# Mutating a minibinder against a MerR-type protein

The target was an HTH MerR-type domain-containing protein from Bacillota, and the sequence used may represent just one of its domains.

Target sequence: MKEVCKEIGMNYETLKFYCKEGLVPNVKRDKNNYRNFDEKNIAWLKGIQCLRKCGLGVSEIKIYMNYCLQGPTSIPQRKDMLSQTKEHLLKRIAEINECIEYIDNKQSFYDDVLEGKCRYTSNLIEINE

Starting sequence of the 63-residue minibinder: GIFAVFGLSEDDLDDENGEVNYEVVDYVLDQELLFEDPEEHERLLGMFLDEYYRIREERRRNQ

Structure prediction before any mutation:
């Protein structure tokens, strides 16, 4: 298990948790009853890492895994889950862009004040002439 | 306790129905950036998950 963690950049306790929760299907065991992760297991774990980065929780990943285990008949349901995930990501991007625009507007205002192009105003203090 | 290390209390493990709040587990799994020492992070995560499983088993037996 620790060698797999080092290879894919996963915390050992996180990998152990995924195994306990049944999120790594078809894991084989060696002669000493230790888990032996094959190339498909590693690719699946990397997929989990990506889905987590996209904002999917463990419960959602279990649902997605169960669809994947059904084979290609579940492709429409899997596409729907990924489309909803993408929609949420696009909303987060829009919110971040709004934040950047707010900062840009503030900087432009401060530049204008420093250059004498407009009067300073404040919502926090009273400006006396 | 171990919950406080992650900014949580044991009450955070309960949703409004008295079931395990898996969103709290998702949150704890994502707290890699709170720890600059990977060995300390791994140790603390292990302690949290041990307590999480203890609570989950306790609830299973009380059903």

The site on the target was mostly helical, comprising Y12, E13, T14, F17, Y18, K20, E21, R52, V58, S59 and K62, with N11 and G57 in loops. It thus mixed hydrophobic surface with polar groups and charges of both signs.

All structures and binding effects were computed rather than measured, and may be mistaken. A script chose each mutation and applied it to the running best, against which the mutant was then compared.

## 1. L45->Y

When L45->Y was introduced, the complex was predicted to be weaker. L45, in binder helix 3, had rested against target E13, whereas the tyrosine mutant could not be placed reliably. A bulky ring may have fitted this space poorly, and leucine was kept.

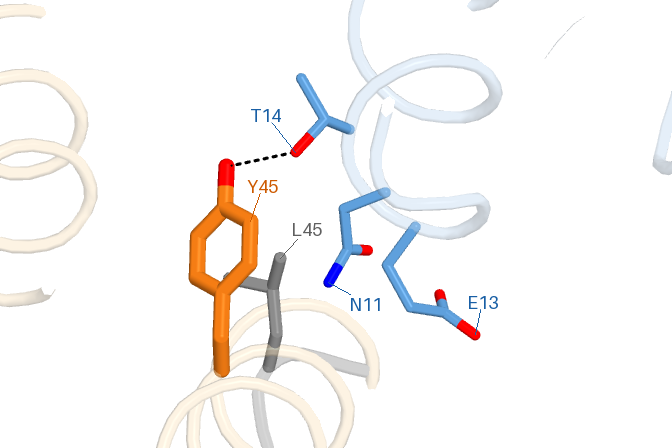
L45->Y beside target N11, E13 and T14, with the old side chain in gray, the new one in orange and target residues in blue. Dashes in these pictures mark polar contacts in a single prediction; only those that persist from model to model count as bonds in the text.

## 2. Y53->K

In the presence of Y53->K, predicted binding appeared diminished. Y53, in binder helix 3, had lain against target F17 and K20 and hydrogen-bonded to E21. The mutant's binding geometry was uncertain. Lysine might have paired with E21, but losing the ring and bringing positive charge near K20 plausibly cost more. Tyrosine stayed.

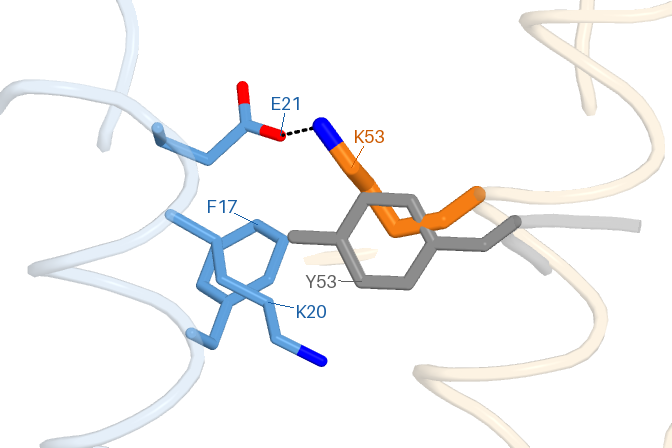
Y53->K with target F17, K20 and E21.

## 3. H41->Y

With H41->Y, affinity was expected to increase greatly. Histidine at this helix 3 position had only grazed target N11, while tyrosine packed against it, and binder Y53 gained packing against target E21. The longer aromatic side chain probably reached the target loop more easily. This mutant became the running best.

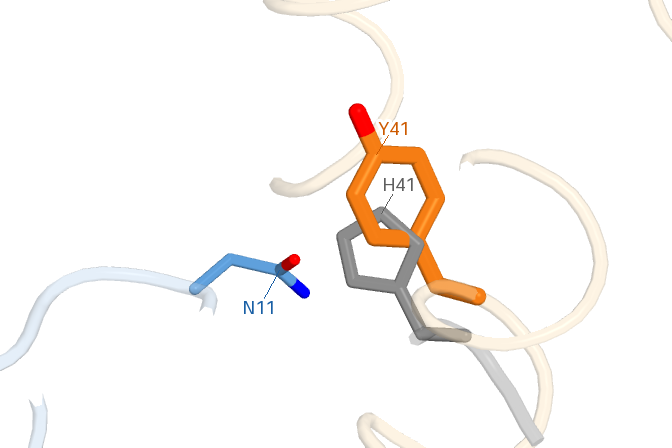
H41->Y with target N11.

## 4. E32->K

In the E32->K mutant, the modelled interaction was strongly disfavoured. E32, in binder helix 2, had only brushed target N11, yet lysine left the complex without a dependable arrangement. So faint a contact did not explain the loss, though the charge reversal may have contributed. Glutamate was retained.

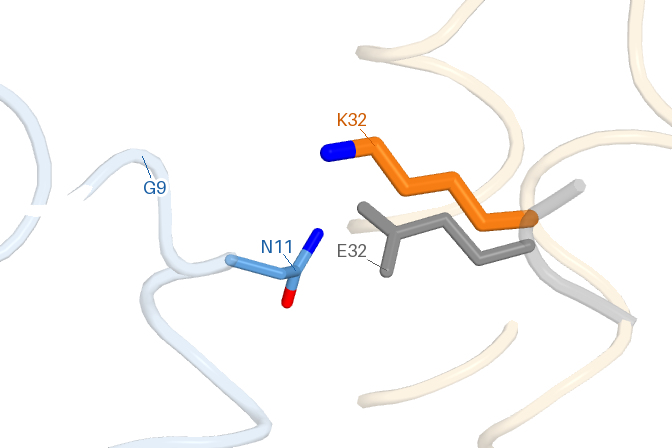
E32->K with target G9 and N11.

## 5. Y41->A

When Y41->A was introduced, the computed complex was weaker. Alanine scarcely reached target N11, and binder Y22 lost its packing against target E21. Binder E32 and L45 settled against target N11 and T14, respectively, but evidently did not compensate. As with histidine, the result suggested that tyrosine's reach was useful, and Y41 stayed.

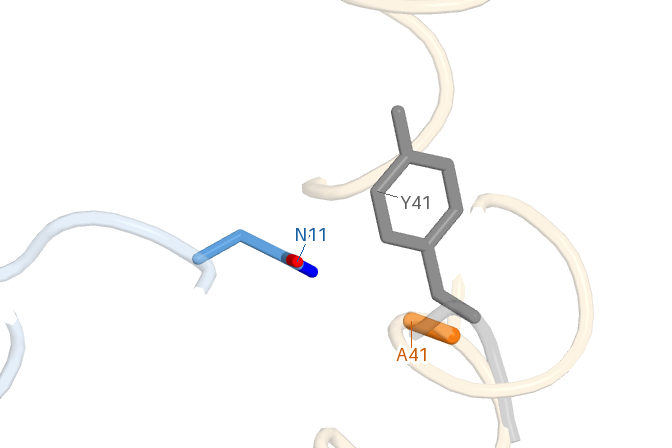
Y41->A with target N11.

## 6. E42->L

In the presence of E42->L, predicted binding appeared sharply diminished. E42, in binder helix 3, had packed against target N11 and hydrogen-bonded to the backbone of Y12. Leucine's side chain cannot accept a hydrogen bond, which may be why no convincing complex emerged. The mutation was dropped.

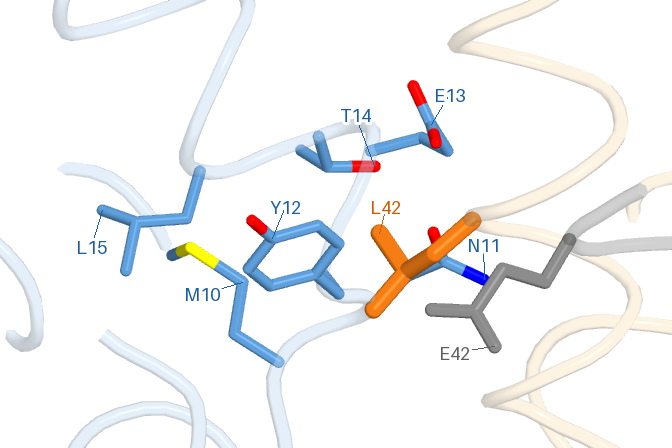
E42->L laid onto the earlier design's pose, with target M10, N11, Y12, E13, T14 and L15.

## 7. Y22->K

With Y22->K, affinity was expected to stay about the same. Y22, in binder helix 2, had contacted target F17, E21, V58 and S59, with hydrogen bonds to E21 and K62. Lysine merely skimmed S59. The contacts did not explain this tolerance, a reminder that a well-connected residue can be replaceable. The running best was unchanged.

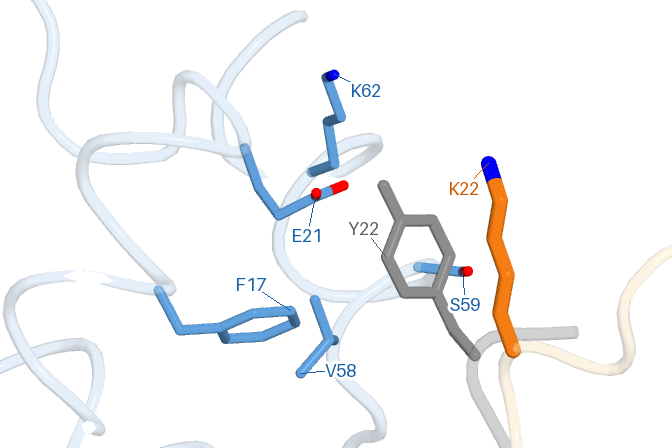
Y22->K with target F17, E21, V58, S59 and K62.

## 8. Y22->L

In the Y22->L mutant, the modelled interaction was essentially unaffected. Leucine preserved packing against target V58 and S59 but gave up the contacts with F17, E21 and K62. Together with the lysine result, this suggested that tyrosine's ring and hydroxyl offered little net benefit here. Leucine brought no gain either, so Y22 remained.

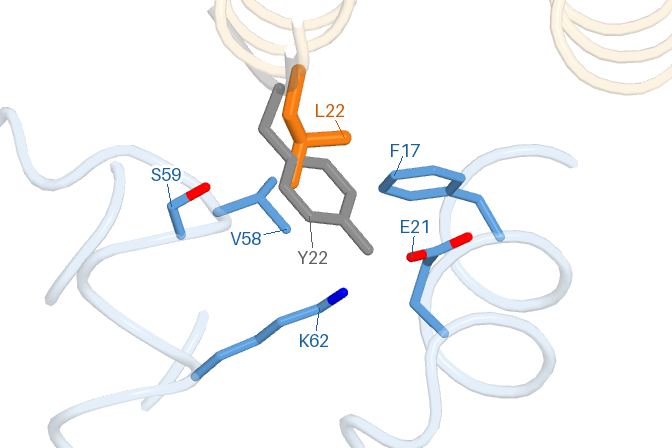
Y22->L with target F17, E21, V58, S59 and K62.

## 9. E32->R

When E32->R was introduced, the complex was predicted to be much weaker. Glutamate's glancing contact with target N11 gave way to an uncertain placement of the binder. Arginine's resemblance to lysine hinted that positive charge was unwelcome, although no contact showed why. The mutant was set aside.

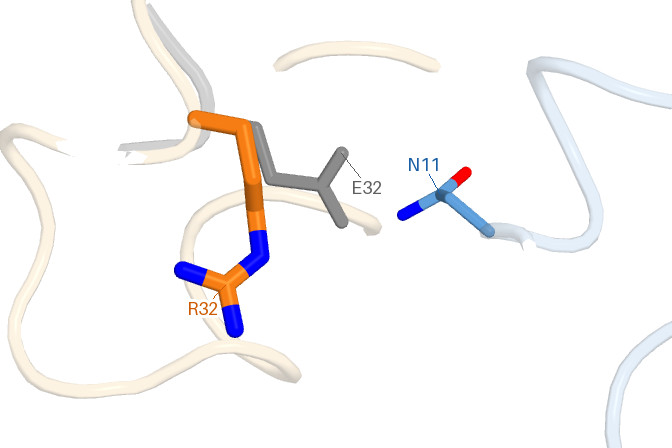
E32->R with target N11.

## 10. E42->D

In the presence of E42->D, predicted binding appeared unaffected. Aspartate lost the packing against target N11, but lay against Y12 and E13 and hydrogen-bonded to their backbones. Binder E32 also gained a hydrogen bond to target N11, and binder L45 met target T14.

Backbone NH groups near the start of a helix are natural partners for a carboxylate, which probably explained why either acid served. The running best kept E42.

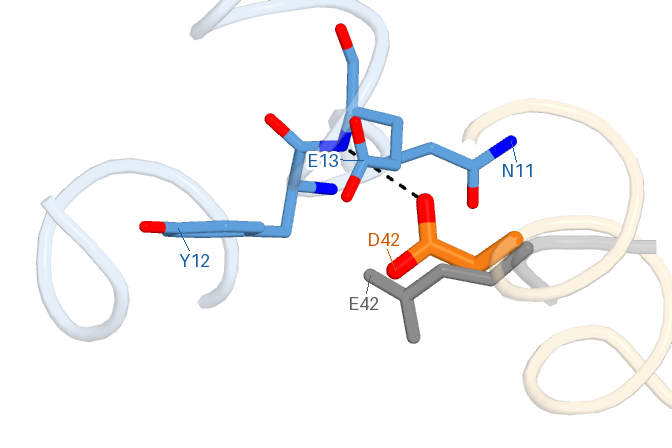
E42->D with target N11, Y12 and E13.

## 11. L45->E

With L45->E, affinity was expected to fall steeply. Leucine had packed against target E13, and the mutant had no well-defined binding mode. Glutamate likely removed hydrophobic contact while setting like charges side by side. Since tyrosine had also fared worse, a moderately sized nonpolar side chain seemed preferable, and L45 stayed.

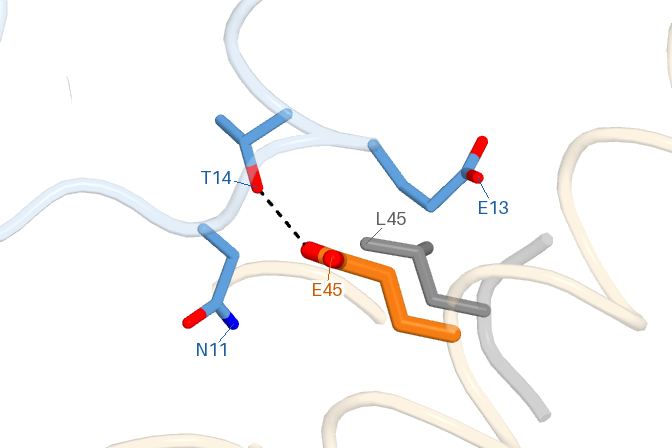
L45->E with target N11, E13 and T14.

## 12. E42->K

In the E42->K mutant, the modelled interaction was heavily disfavoured, and the binder could not be positioned with confidence. Like leucine, lysine could not replace glutamate as a hydrogen-bond acceptor for the backbone of target Y12. This strengthened the case for an acid here, and E42 was kept.

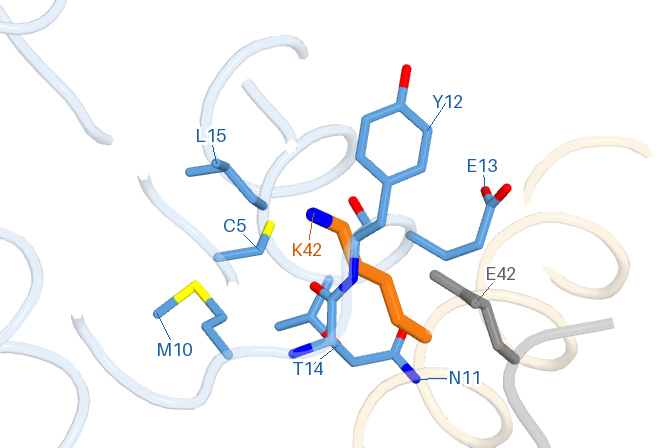
E42->K laid onto the earlier design's pose, with target C5, M10, N11, Y12, E13, T14 and L15.

## 13. D26->W

When D26->W was introduced, the computed complex was far weaker. D26, in binder helix 2, had formed a salt bridge and a backbone hydrogen bond with target R52, rested against G57 and hydrogen-bonded to the backbone of V58. No trustworthy arrangement was found with tryptophan. Lost charge, added bulk or both could have been responsible, and aspartate was retained.

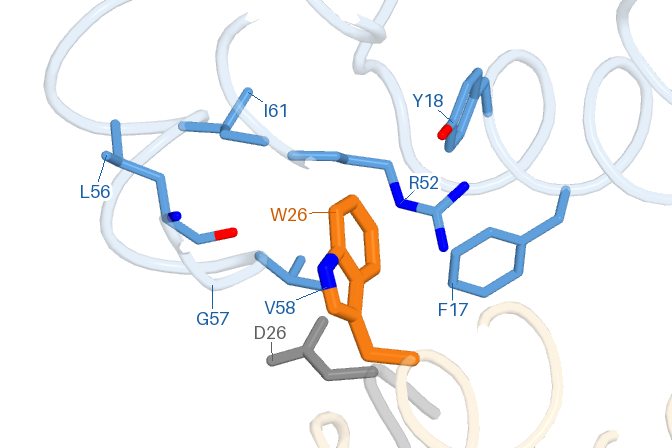
D26->W with nearby target residues, including F17, R52, G57 and V58.

## 14. L49->F

In the presence of L49->F, predicted binding appeared enhanced. Phenylalanine, in binder helix 3, touched target E13 and F17 just as leucine had, but its broad ring may have matched F17 better. Packing also shifted nearby: binder L29 gained contact with target R52, while binder L29 and Y53 both lost contact with target F17. The running best now carried H41->Y/L49->F.

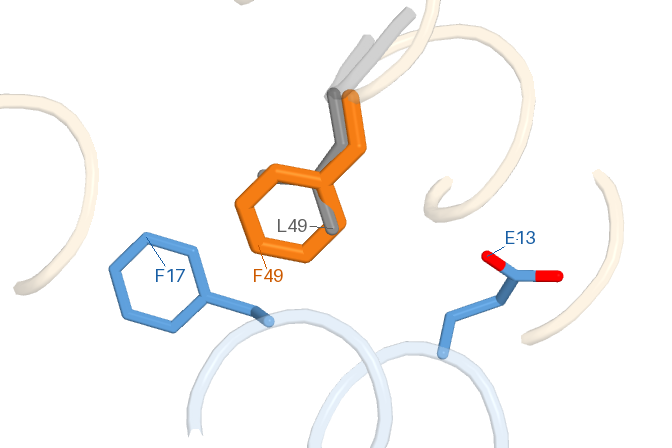
L49->F with target E13 and F17.

## 15. L33->E

With L33->E, affinity was expected to increase. Neither residue at this position in binder helix 2 touched the target consistently, so direct contacts offered no explanation. Glutamate may have suited a solvent-facing position or improved longer-range electrostatics. The running best became L33->E/H41->Y/L49->F.

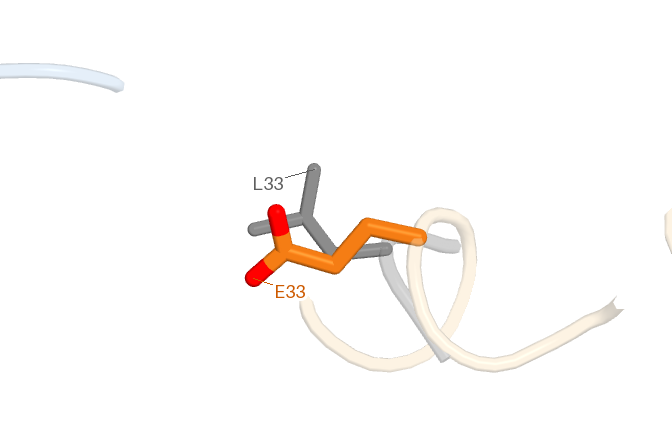
L33->E, with no target residue close enough to be drawn.

## 16. E32->H

In the E32->H mutant, the modelled interaction was strongly disfavoured. Glutamate had made marginal contact with target N11, and histidine made no lasting contact at all. Because histidine is usually neutral, added positive charge seemed insufficient to explain every loss at this position. Removal of the carboxylate was the shared feature, though its role remained unclear. E32 stayed.

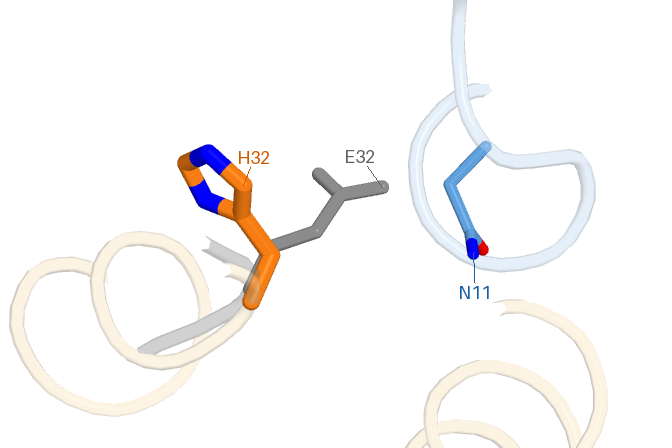
E32->H with target N11.

## 17. Y27->H

When Y27->H was introduced, the complex was predicted to be about as tight as before. Neither ring at this position in binder helix 2 engaged the target steadily, which probably made the exchange harmless even next to binder D26. It was not carried forward.

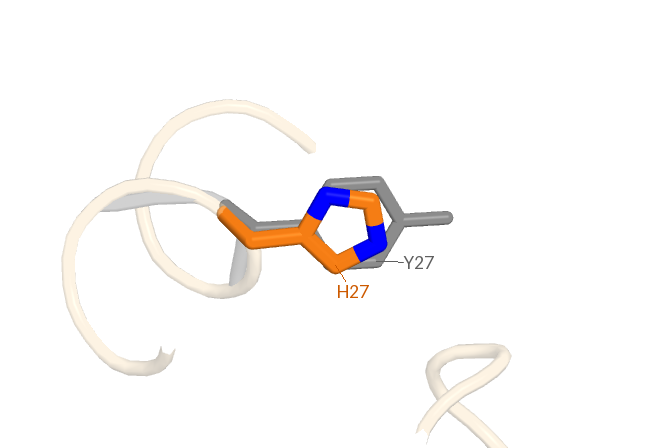
Y27->H, with no target residue near enough to be shown.

## 18. V20->I

In the presence of V20->I, predicted binding appeared unaffected. This binder loop position had no persistent target contact before or after, and the exchange of similar branched side chains presumably disturbed little. Valine was kept.

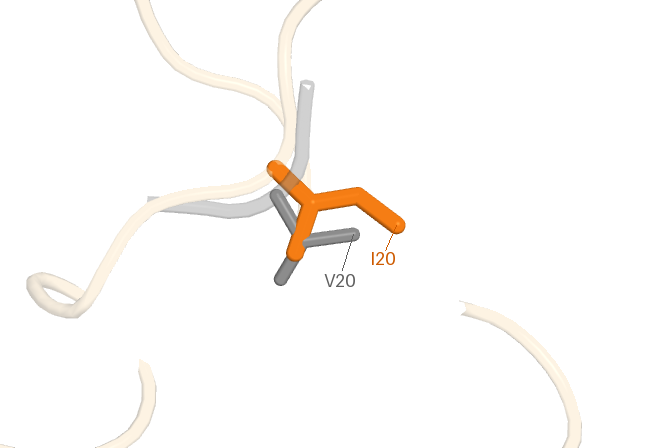
V20->I, with no target residue within drawing range.

## The resulting design

The best design overall carried L33->E/H41->Y/L49->F. It was predicted to bind far better than the starting design, and its interface was modelled with confidence.

Final sequence: GIFAVFGLSEDDLDDENGEVNYEVVDYVLDQEELFEDPEEYERLLGMFFDEYYRIREERRRNQ

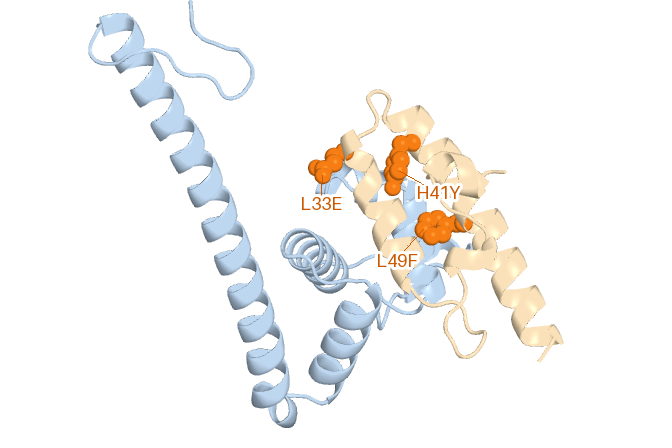
The whole final complex, with the target in pale blue, the binder in pale orange and the side chains of L33->E/H41->Y/L49->F as orange spheres.

## What this target wanted from a binder

The predictions favoured acidic anchors on helices 2 and 3. Binder D26 engaged target R52 and the backbone of V58, while binder position 42 accepted either glutamate or aspartate beside target N11 and Y12. Salt bridges from binder D30 to target R52 and from binder R56 to target E21 were also present, though never tested by mutation.

Along the target helix running from E13 to E21, the predictions favoured nonpolar and aromatic side chains: binder L45 against target E13, binder F49 against target E13 and F17, and binder Y53 against target K20 and E21, with a hydrogen bond to the latter. Binder V25 and L29, both untested, added packing from helix 2.

Other preferences were harder to read from the structure. Tyrosine was favoured at binder position 41, although its packing against target N11 was not among the final design's main contacts. Glutamate was favoured at 32 and 33 despite little or no direct contact. Conversely, binder Y22 touched the target extensively yet tolerated lysine or leucine, and positions 20 and 27 were indifferent to the changes tried.

The changes to avoid, by these predictions, were replacing the acids at binder positions 26, 32 and 42 with non-acidic residues, putting tyrosine or glutamate at 45, shrinking Y41 and exchanging Y53 for lysine.